# Nanobody recognition of a LuxR family regulator

The target is a LuxR family regulatory protein from Thermoflexibacter ruber.

Target sequence: MLNPANPLTKTEQRIFEVIGSGIISNKAIGNRLSISQHTVKNHKENIKQKLKLTTCQELLELAVQSKQFSPEEKTEE

Starting nanobody, numbered sequentially along the chain: QVQLQESGGGLVQPGGSLRLSCAASGSISSILFMGWYRQPPGKQREWVATIASSGRTYYADSVKGRFAISRDNAKNTVYLQMNDLKPEDTAVYYCNAQDDDDDSWGQGTQVTVSS

In silico complex, binder last:
């Protein structure tokens, strides 16, 4: 469950929010956030580990569900 | 590389329906997600719907209940059924395919909802 005890860093949260908009590829996330694909890959692995996920499908599903259920967990933008 | 070809756009009256198609070709075996995005006039591109390789579907709140994404694996084609169309649905609609590393985009198809 993702809630007030958010284990994600600020940058990880930004990536998670981008994924909640249907964008999963390292290239697309990196372009959106102006960070390298390699950095995105590392962050996505950390996010999956922290959230106890194993696949990018699970990551997309959780990020999309979080956006649909709790927009207050997103930053103001 | 994955190539995407959209079709099905057009002019429709409010309350009407359209079905968009997106045919995928090339190196399609690694695709994890296919989906639709749209860019309204003068606005940023926004997510509409996604279908995972598992068959699970996801929708933006603004289209939930009105749009349905589906896939025909035999034709490697994804569809967006758009019902109860409204003027704010006017946009160029883009097909997108993604794996963990890369994404591919179609050229876009115009949908105009106007009386």
């Amino acid at each position: 469950m993702l809630n007030p005890a958010n284990p994600l860093t600020k940058t990880e949260q930004r990536i998670f929010e981008v994924i909640g908009s249907g964008i999963i590829s390292n290239k697309a996330i990196g372009n959106r956030l102006s960070i390298s694909q390699h950095t995105v890959k590392n962050h996505k692995e950390n996010i999956k580990q922290k959230l106890k996920l194993t696949t990018c499908q699970e990551l997309l599903e959780l990020a999309v569900q979080s956006k649909q259920f709790s927009p207050e967990e997103k930053t103001e933008e | 590389q994955v190539q995407l070809q959209e079709s099905g756009g057009g002019l429709v009256q409010p309350g009407g329906s359209l079905r968009l198609s997106c045919a995928a070709s090339g190196s399609i075996s690694s695709i994890l997600f296919m989906g639709w995005y749209r860019q309204p006039p003068g606005k940023q591109r926004e997510w509409v719907a996604t279908i995972a390789s598992s068959g699970r579907t996801y929708y933006a709140d603004s289209v939930k209940g009105r749009f349905a994404i589906s896939r025909d694996n035999a034709k490697n084609t994804v569809y967006l059924q758009m019902n109860d169309l409204k003027p704010e649905d006017t946009a160029v609609y883009y097909c997108n395919a993604q794996d963990d590393d890369d994404d591919s985009w179609g050229q876009g198809t115009q949908v105009t909802v106007s009386s």

Every structure and every change in binding described here is computed, not measured.

## CDR2 and CDR1 against the Leu60 helix

Round 1 changes the binder's tyrosine 58 to methionine, in CDR2, and predicted binding is essentially unchanged. Tyrosine rests against target Glu61, while methionine also reaches Leu60 and Val64. The wider contact brings no evident advantage, and the starting design remains the parent sequence, on which the next variant is built.

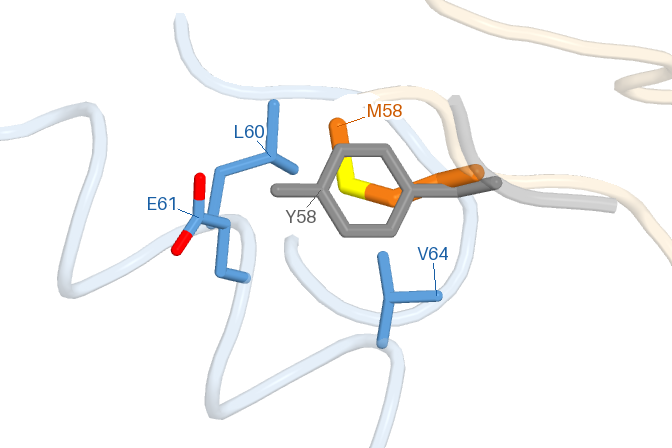
Tyrosine 58 to methionine, with the old side chain gray, the new one orange, and target Leu60, Glu61 and Val64 blue. The close-ups each come from a single predicted structure, whose polar contacts are dashed; the discussion ignores those that don't recur across predictions.

In round 2, phenylalanine 33 to histidine, in CDR1, gives a large predicted loss. The phenyl ring lies against target Ile24, Cys56, Gln57 and Leu60, whereas the variant cannot be placed reliably. A smaller, more polar ring probably suits this largely nonpolar patch poorly.

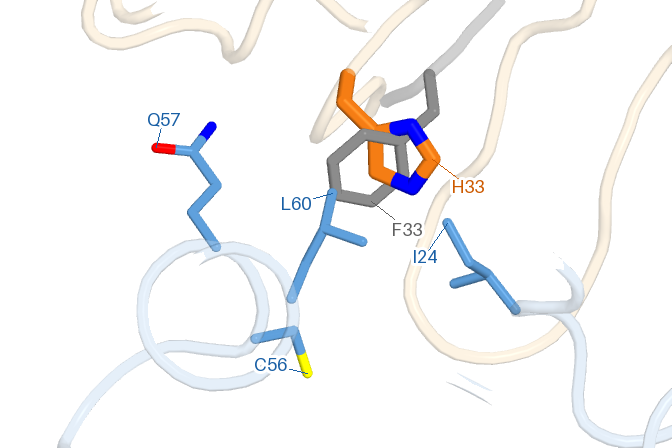
Phenylalanine 33 to histidine, with target Ile24, Cys56, Gln57 and Leu60.

Round 3 combines phenylalanine 33 to histidine with two CDR3 substitutions, aspartate 101 to glutamine and aspartate 103 to asparagine. Predicted binding is greatly reduced, and the binding mode becomes uncertain. In the parent sequence, Asp101 hydrogen-bonds to target Asn26 and Lys27, while Asp103 only grazes that region. The histidine alone suffices for such a loss, so little can be said of the others.

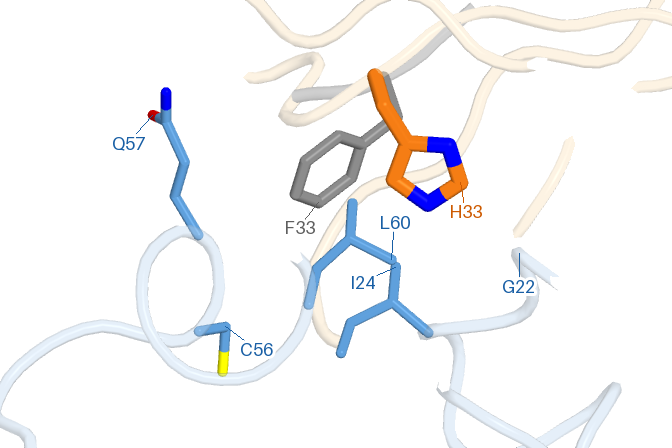
Phenylalanine 33 to histidine, with target Gly22, Ile24, Cys56, Gln57 and Leu60.

## The Gly22 loop and the Glu61 edge

Round 4 changes framework threonine 50 to aspartate and, in CDR3, glutamine 98 to tyrosine and aspartate 101 to tryptophan. The predicted loss is large, with no dependable model of the complex. Binder Thr50 sits near target Gly22 and Leu60, and Gln98 hydrogen-bonds to the target backbone at Gly22, Ile24 and Ser25. Charge beside a leucine or bulky rings in CDR3 could be responsible.

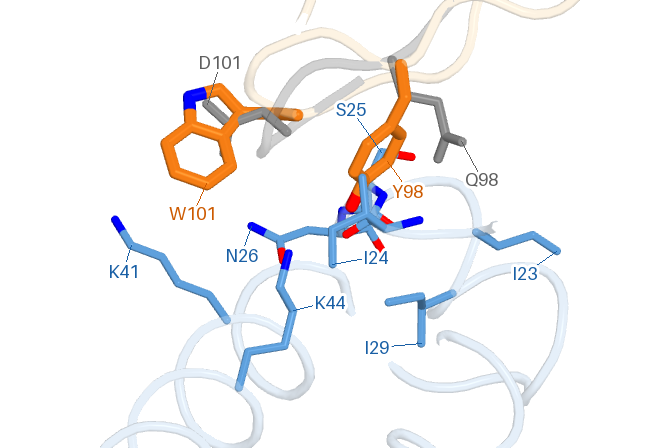
Aspartate 101 to tryptophan and glutamine 98 to tyrosine, overlaid on the parent's pose near target Ile24, Ser25, Asn26 and Lys44.

Arginine 56 to leucine, the CDR2 substitution of round 5, leaves predicted binding about level. A salt bridge to target Glu61 gives way to a glancing contact, suggesting that the arginine's ion pair contributes little overall. The parent sequence stands.

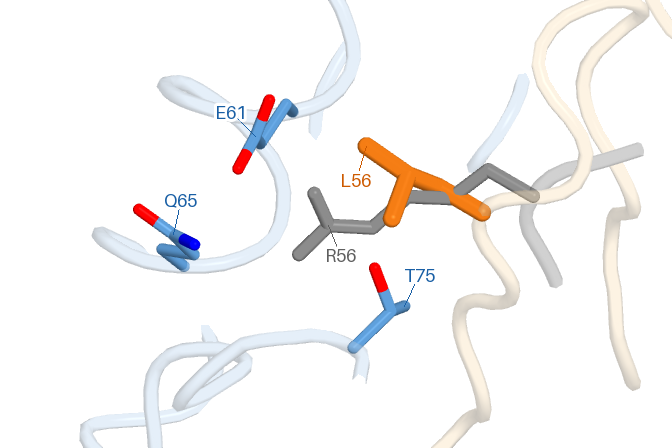
Arginine 56 to leucine, with target Glu61 and Gln65.

Round 6 changes glutamine 98 to leucine, and predicted binding is reduced. Glutamine lies against target Ile23 and Ile24 while bonding to the loop's backbone. Leucine has similar bulk but no polar group, which may leave that backbone unsatisfied, although its placement is too uncertain to tell.

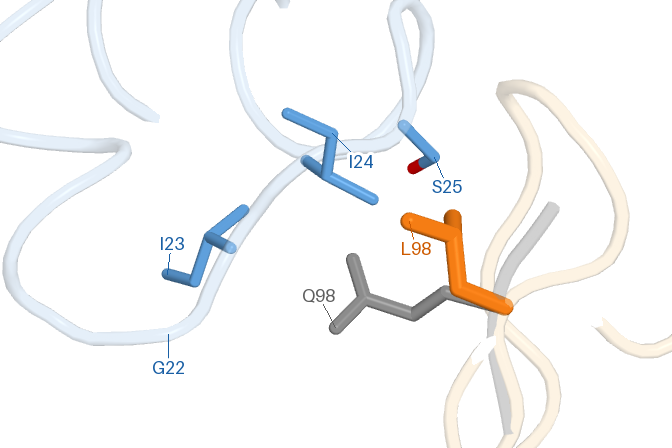
Glutamine 98 to leucine, overlaid on the parent's pose beside target Gly22 through Ser25.

In round 7, arginine 56 to lysine brings a predicted gain. The salt bridge to target Glu61 persists, and a hydrogen bond to target Gln57 passes from binder Ser53 to Ser54. Binder Tyr58 now also bonds to Gln57 and touches Leu60. Since arginine and leucine fare alike, charge alone is an unlikely explanation; lysine may pair with the glutamate while letting CDR2 settle better. Lys56 enters the parent sequence.

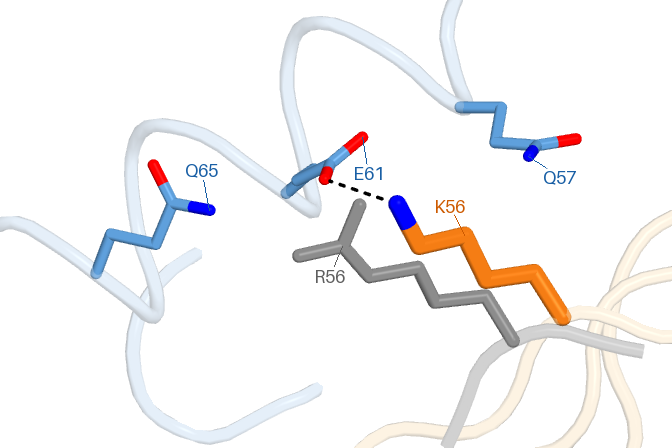
Arginine 56 to lysine, with target Gln57, Glu61 and Gln65.

Round 8, tyrosine 58 to valine, sharply reduces predicted binding. No credible arrangement replaces the one in which tyrosine meets target Gln57, Leu60 and Glu61. Given that methionine was tolerated, valine may be too short or branch too near the backbone.

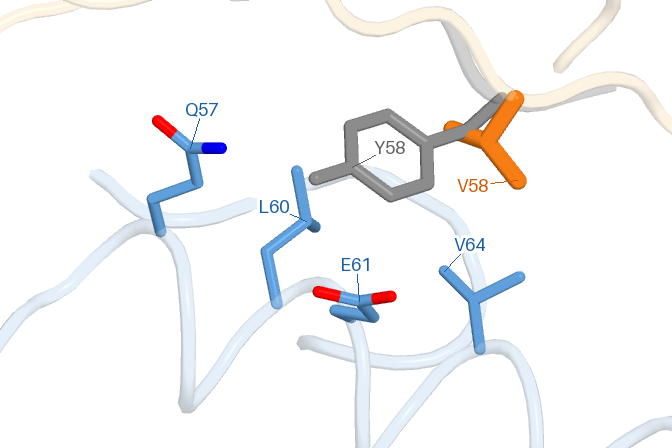
Tyrosine 58 to valine, overlaid on the parent's pose by target Gln57, Leu60, Glu61 and Val64.

With glutamine 98 to serine in round 9, predicted binding is improved. Serine gives up the hydrogen bonds to the target loop and only brushes Ile24, and binder Tyr37 loses contact with target Ile23. However, binder Asp102 gains a salt bridge to target Lys27. A small polar residue may let CDR3 adjust in a way that leucine does not. Ser98 is carried forward.

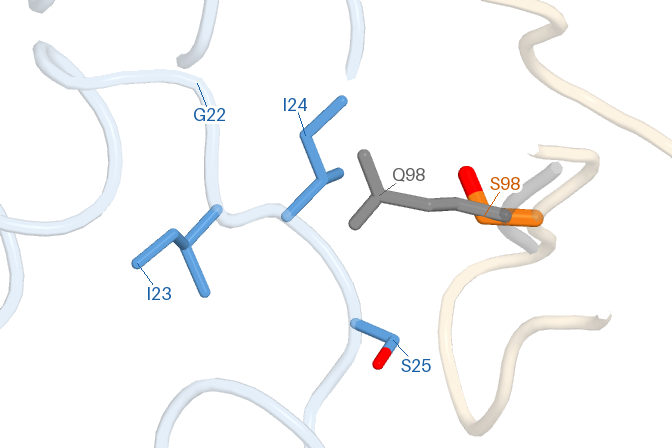
Glutamine 98 to serine, beside target Gly22 through Ser25.

## CDR3 at Asn26, and the framework face

Round 10 changes aspartate 100 to tyrosine, aspartate 102 to asparagine and aspartate 103 to glutamate, for a large predicted loss. In the parent sequence, Asp100 pairs with target Lys44, Asp102 pairs with target Lys27, and Asp103 hydrogen-bonds to target Ser25. The variant has no well-defined position. Removing the lysines' acidic partners is a plausible cause, but no substitution is isolated.

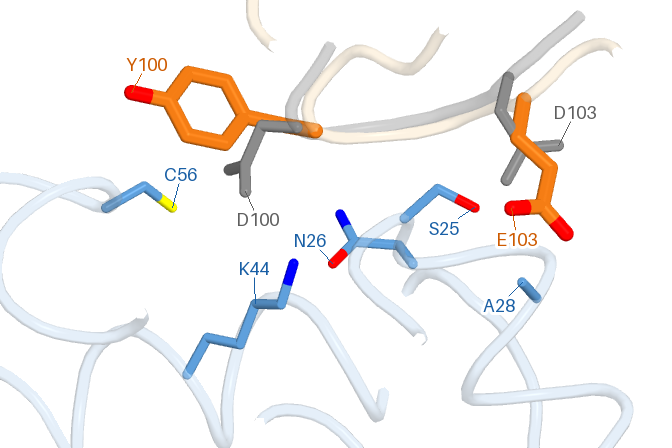
Aspartate 100 to tyrosine and aspartate 103 to glutamate, with target Ser25, Asn26, Lys44 and Cys56.

Aspartate 101 to lysine, in round 11, greatly reduces predicted binding. The aspartate hydrogen-bonds to target Asn26 and, backbone to backbone, to Lys27; with lysine the complex is unresolved. A lysine side chain cannot accept a hydrogen bond, and the target's nearby lysines probably repel it.

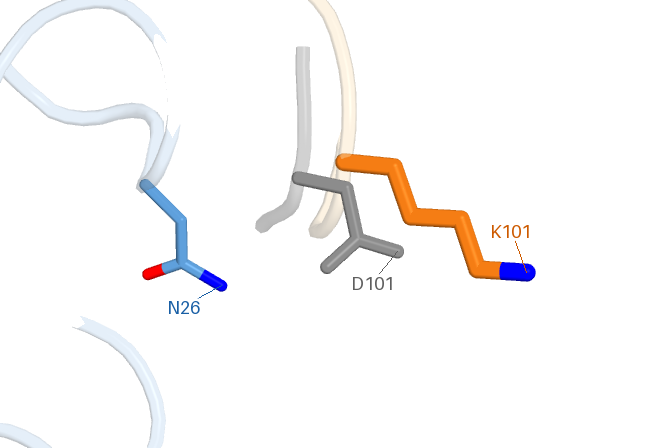
Aspartate 101 to lysine, overlaid on the parent's pose at target Asn26.

Round 12 changes threonine 50 to lysine, and a large predicted loss follows. Threonine lightly touches target Ile24 and Leu60, whereas lysine presses against Gly22. Binder Trp47 loses contact with target Val64, and binder Ser54 and Tyr58 lose their bonds to target Gln57. A long, charged side chain here seems to disturb its neighbors.

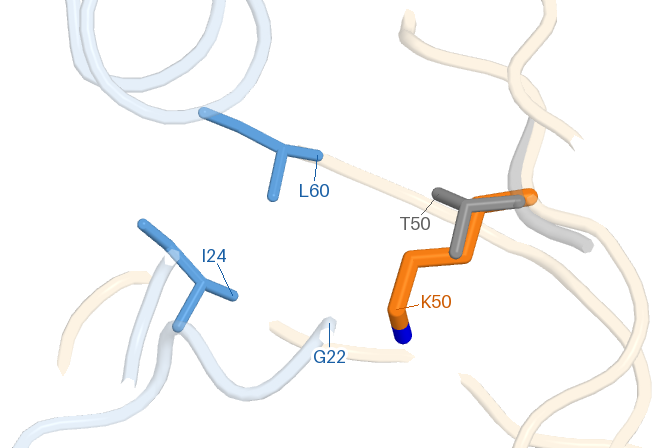
Threonine 50 to lysine, with target Gly22, Ile24 and Leu60.

## The surface from Gln57 to Val64

In round 13, tyrosine 58 to isoleucine strongly reduces predicted binding. Isoleucine drops the hydrogen bond to target Gln57 but meets Leu60, Glu61 and Val64, and binder Lys56 gains packing against Glu61. The contacts do not explain the loss, since the tolerated methionine touches the same residues. Branching near the backbone, shared with valine, is one possibility.

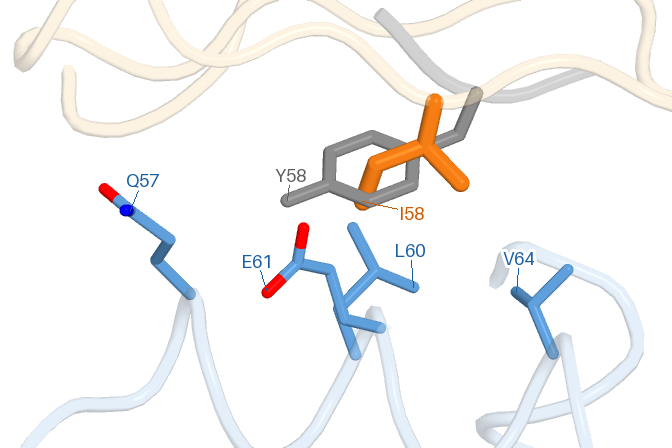
Tyrosine 58 to isoleucine, with target Gln57, Leu60, Glu61 and Val64.

Round 14 combines tyrosine 58 to arginine, aspartate 99 to threonine and aspartate 102 to glutamine. The predicted loss is large, and no trustworthy placement emerges. Binder Asp99 only skims target Ser25, so new charge near target Leu60 or removal of the salt bridge to target Lys27 seems a likelier cause, though neither is tested alone.

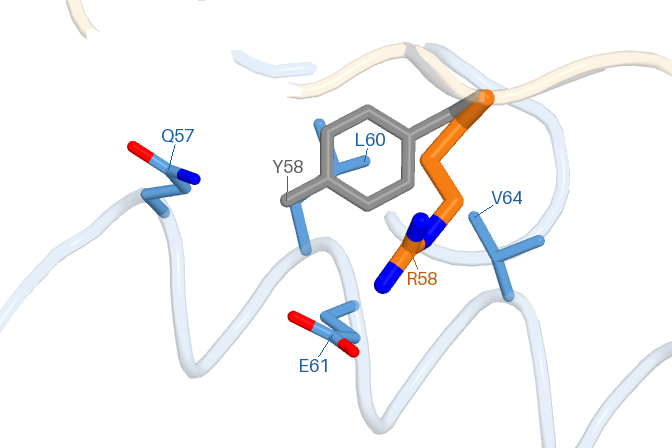
Tyrosine 58 to arginine, overlaid on the parent's pose by target Gln57, Leu60, Glu61 and Val64.

Round 15 changes serine 54 to aspartate, tyrosine 58 to phenylalanine and tyrosine 59 to valine, all in CDR2. Predicted binding holds about steady, and the parent sequence is retained. Asp54 keeps the hydrogen bond to target Gln57, and Val59 keeps a backbone bond to target Gln68. Phe58 lacks the hydroxyl that reaches Gln57 but still covers target Leu60 and Glu61.

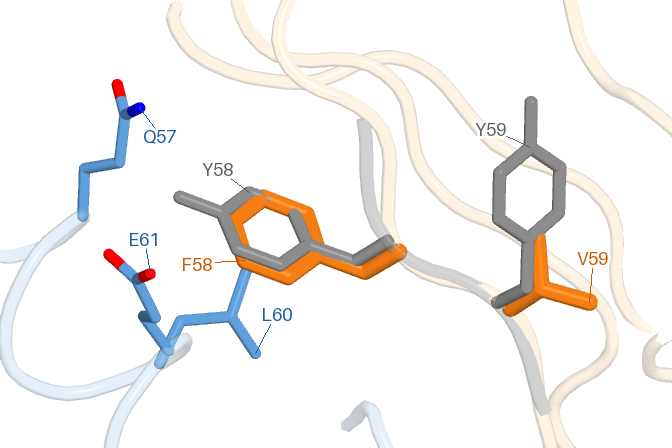
Tyrosine 58 to phenylalanine and tyrosine 59 to valine, with target Gln57, Leu60 and Glu61.

In round 16, tyrosine 58 to aspartate, aspartate 100 to glycine and aspartate 101 to tryptophan produce a large predicted loss. The new contacts are uncertain, but an acid replaces the ring beside target Glu61, and the carboxylates facing target Lys44 and Asn26 are gone. Any of these could contribute.

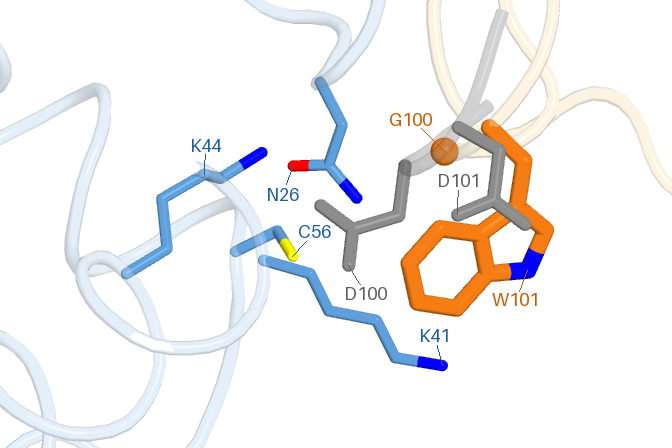
Aspartate 101 to tryptophan and aspartate 100 to glycine, overlaid on the parent's pose near target Asn26, Lys41, Lys44 and Cys56.

Round 17 changes threonine 50 to leucine, tyrosine 58 to lysine and aspartate 101 to leucine. Predicted binding falls steeply, and no reliable complex is modelled. Crowding near target Ile24, loss of the ring on target Leu60 and loss of a polar partner for target Asn26 are possible causes that cannot be separated.

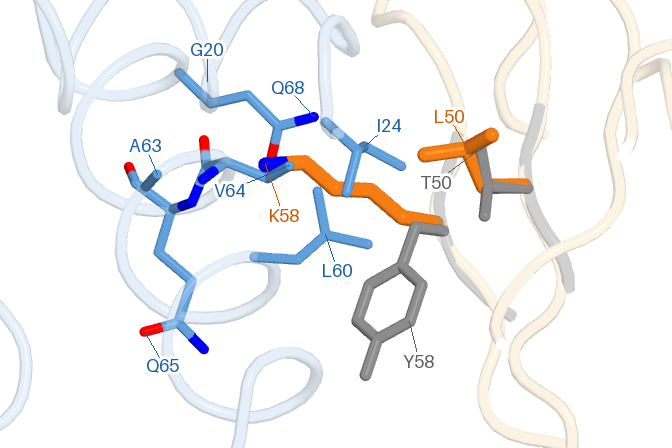
Tyrosine 58 to lysine and threonine 50 to leucine, overlaid on the parent's pose near target Ile24, Leu60 and Val64.

Round 18 combines serine 54 to threonine, tyrosine 58 to phenylalanine and tyrosine 59 to proline. Predicted binding is improved, and all three join the parent sequence. Thr54 keeps the hydrogen bond to target Gln57 and also nestles against it, presumably through its methyl group. Phe58 stays on target Leu60 and Glu61. Pro59 loses the backbone bond to target Gln68 and makes no lasting contact, though it may stiffen the binder.

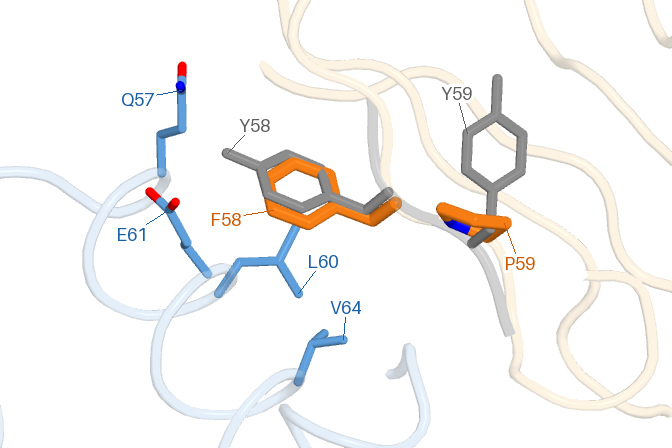
Tyrosine 58 to phenylalanine and tyrosine 59 to proline, with target Gln57, Leu60, Glu61 and Val64.

Round 19 returns phenylalanine 58 to tyrosine, with little change in predicted binding, so Phe58 stays. The hydrogen bond to target Gln57 reappears, while binder Asp102 loses its packing against target Lys27. The hydroxyl seems dispensable, which points to Thr54, Pro59 or both as the source of the preceding gain.

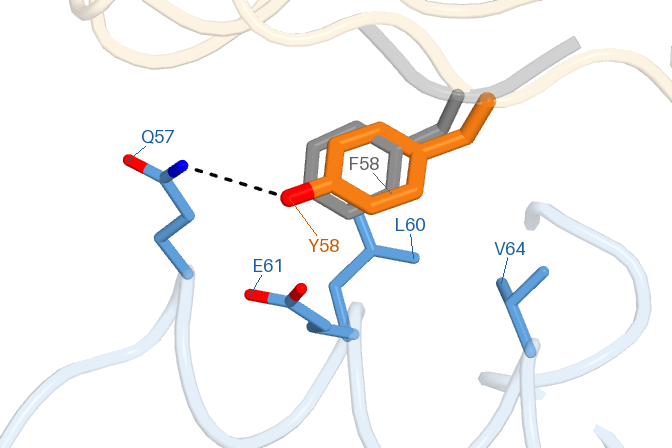
Phenylalanine 58 to tyrosine, with target Gln57, Leu60, Glu61 and Val64.

## The whole interface

The best design comes from round 18 and carries Thr54, Lys56, Phe58, Pro59 and Ser98. Its predicted binding is greatly improved over the start, and its interface is modelled with moderate confidence.

Final sequence: QVQLQESGGGLVQPGGSLRLSCAASGSISSILFMGWYRQPPGKQREWVATIASTGKTFPADSVKGRFAISRDNAKNTVYLQMNDLKPEDTAVYYCNASDDDDDSWGQGTQVTVSS

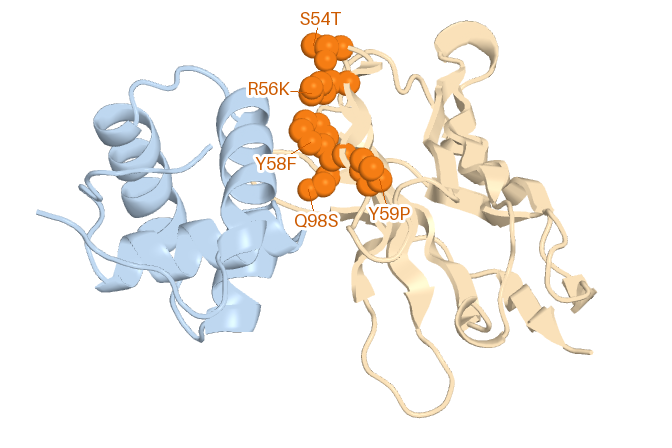
The final complex, with the target pale blue, the binder pale orange and the side chains that differ from the start as orange spheres.

The predictions favor a binder that covers the target's nonpolar surface with aromatic rings: Phe33 against target Ile24, Cys56 and Leu60, and phenylalanine or tyrosine at position 58 against target Leu60 and Glu61. Methionine also serves at 58 in the starting design. Framework Tyr37 and Trp47 meet target Gly22, though neither is varied. Around this core, the models prefer Lys56 opposite target Glu61, a small polar Ser98, and Thr54 on target Gln57, the last tested only alongside Pro59.

They also favor an acidic CDR3, with aspartates 100 to 103 engaging target Ser25, Asn26, Lys27 and Lys44, although only Asp101 is tested alone. The choices to avoid, on these predictions, are histidine at 33, lysine at 50 or 101, valine or isoleucine at 58, leucine at 98, and combinations that strip negative charge from CDR3.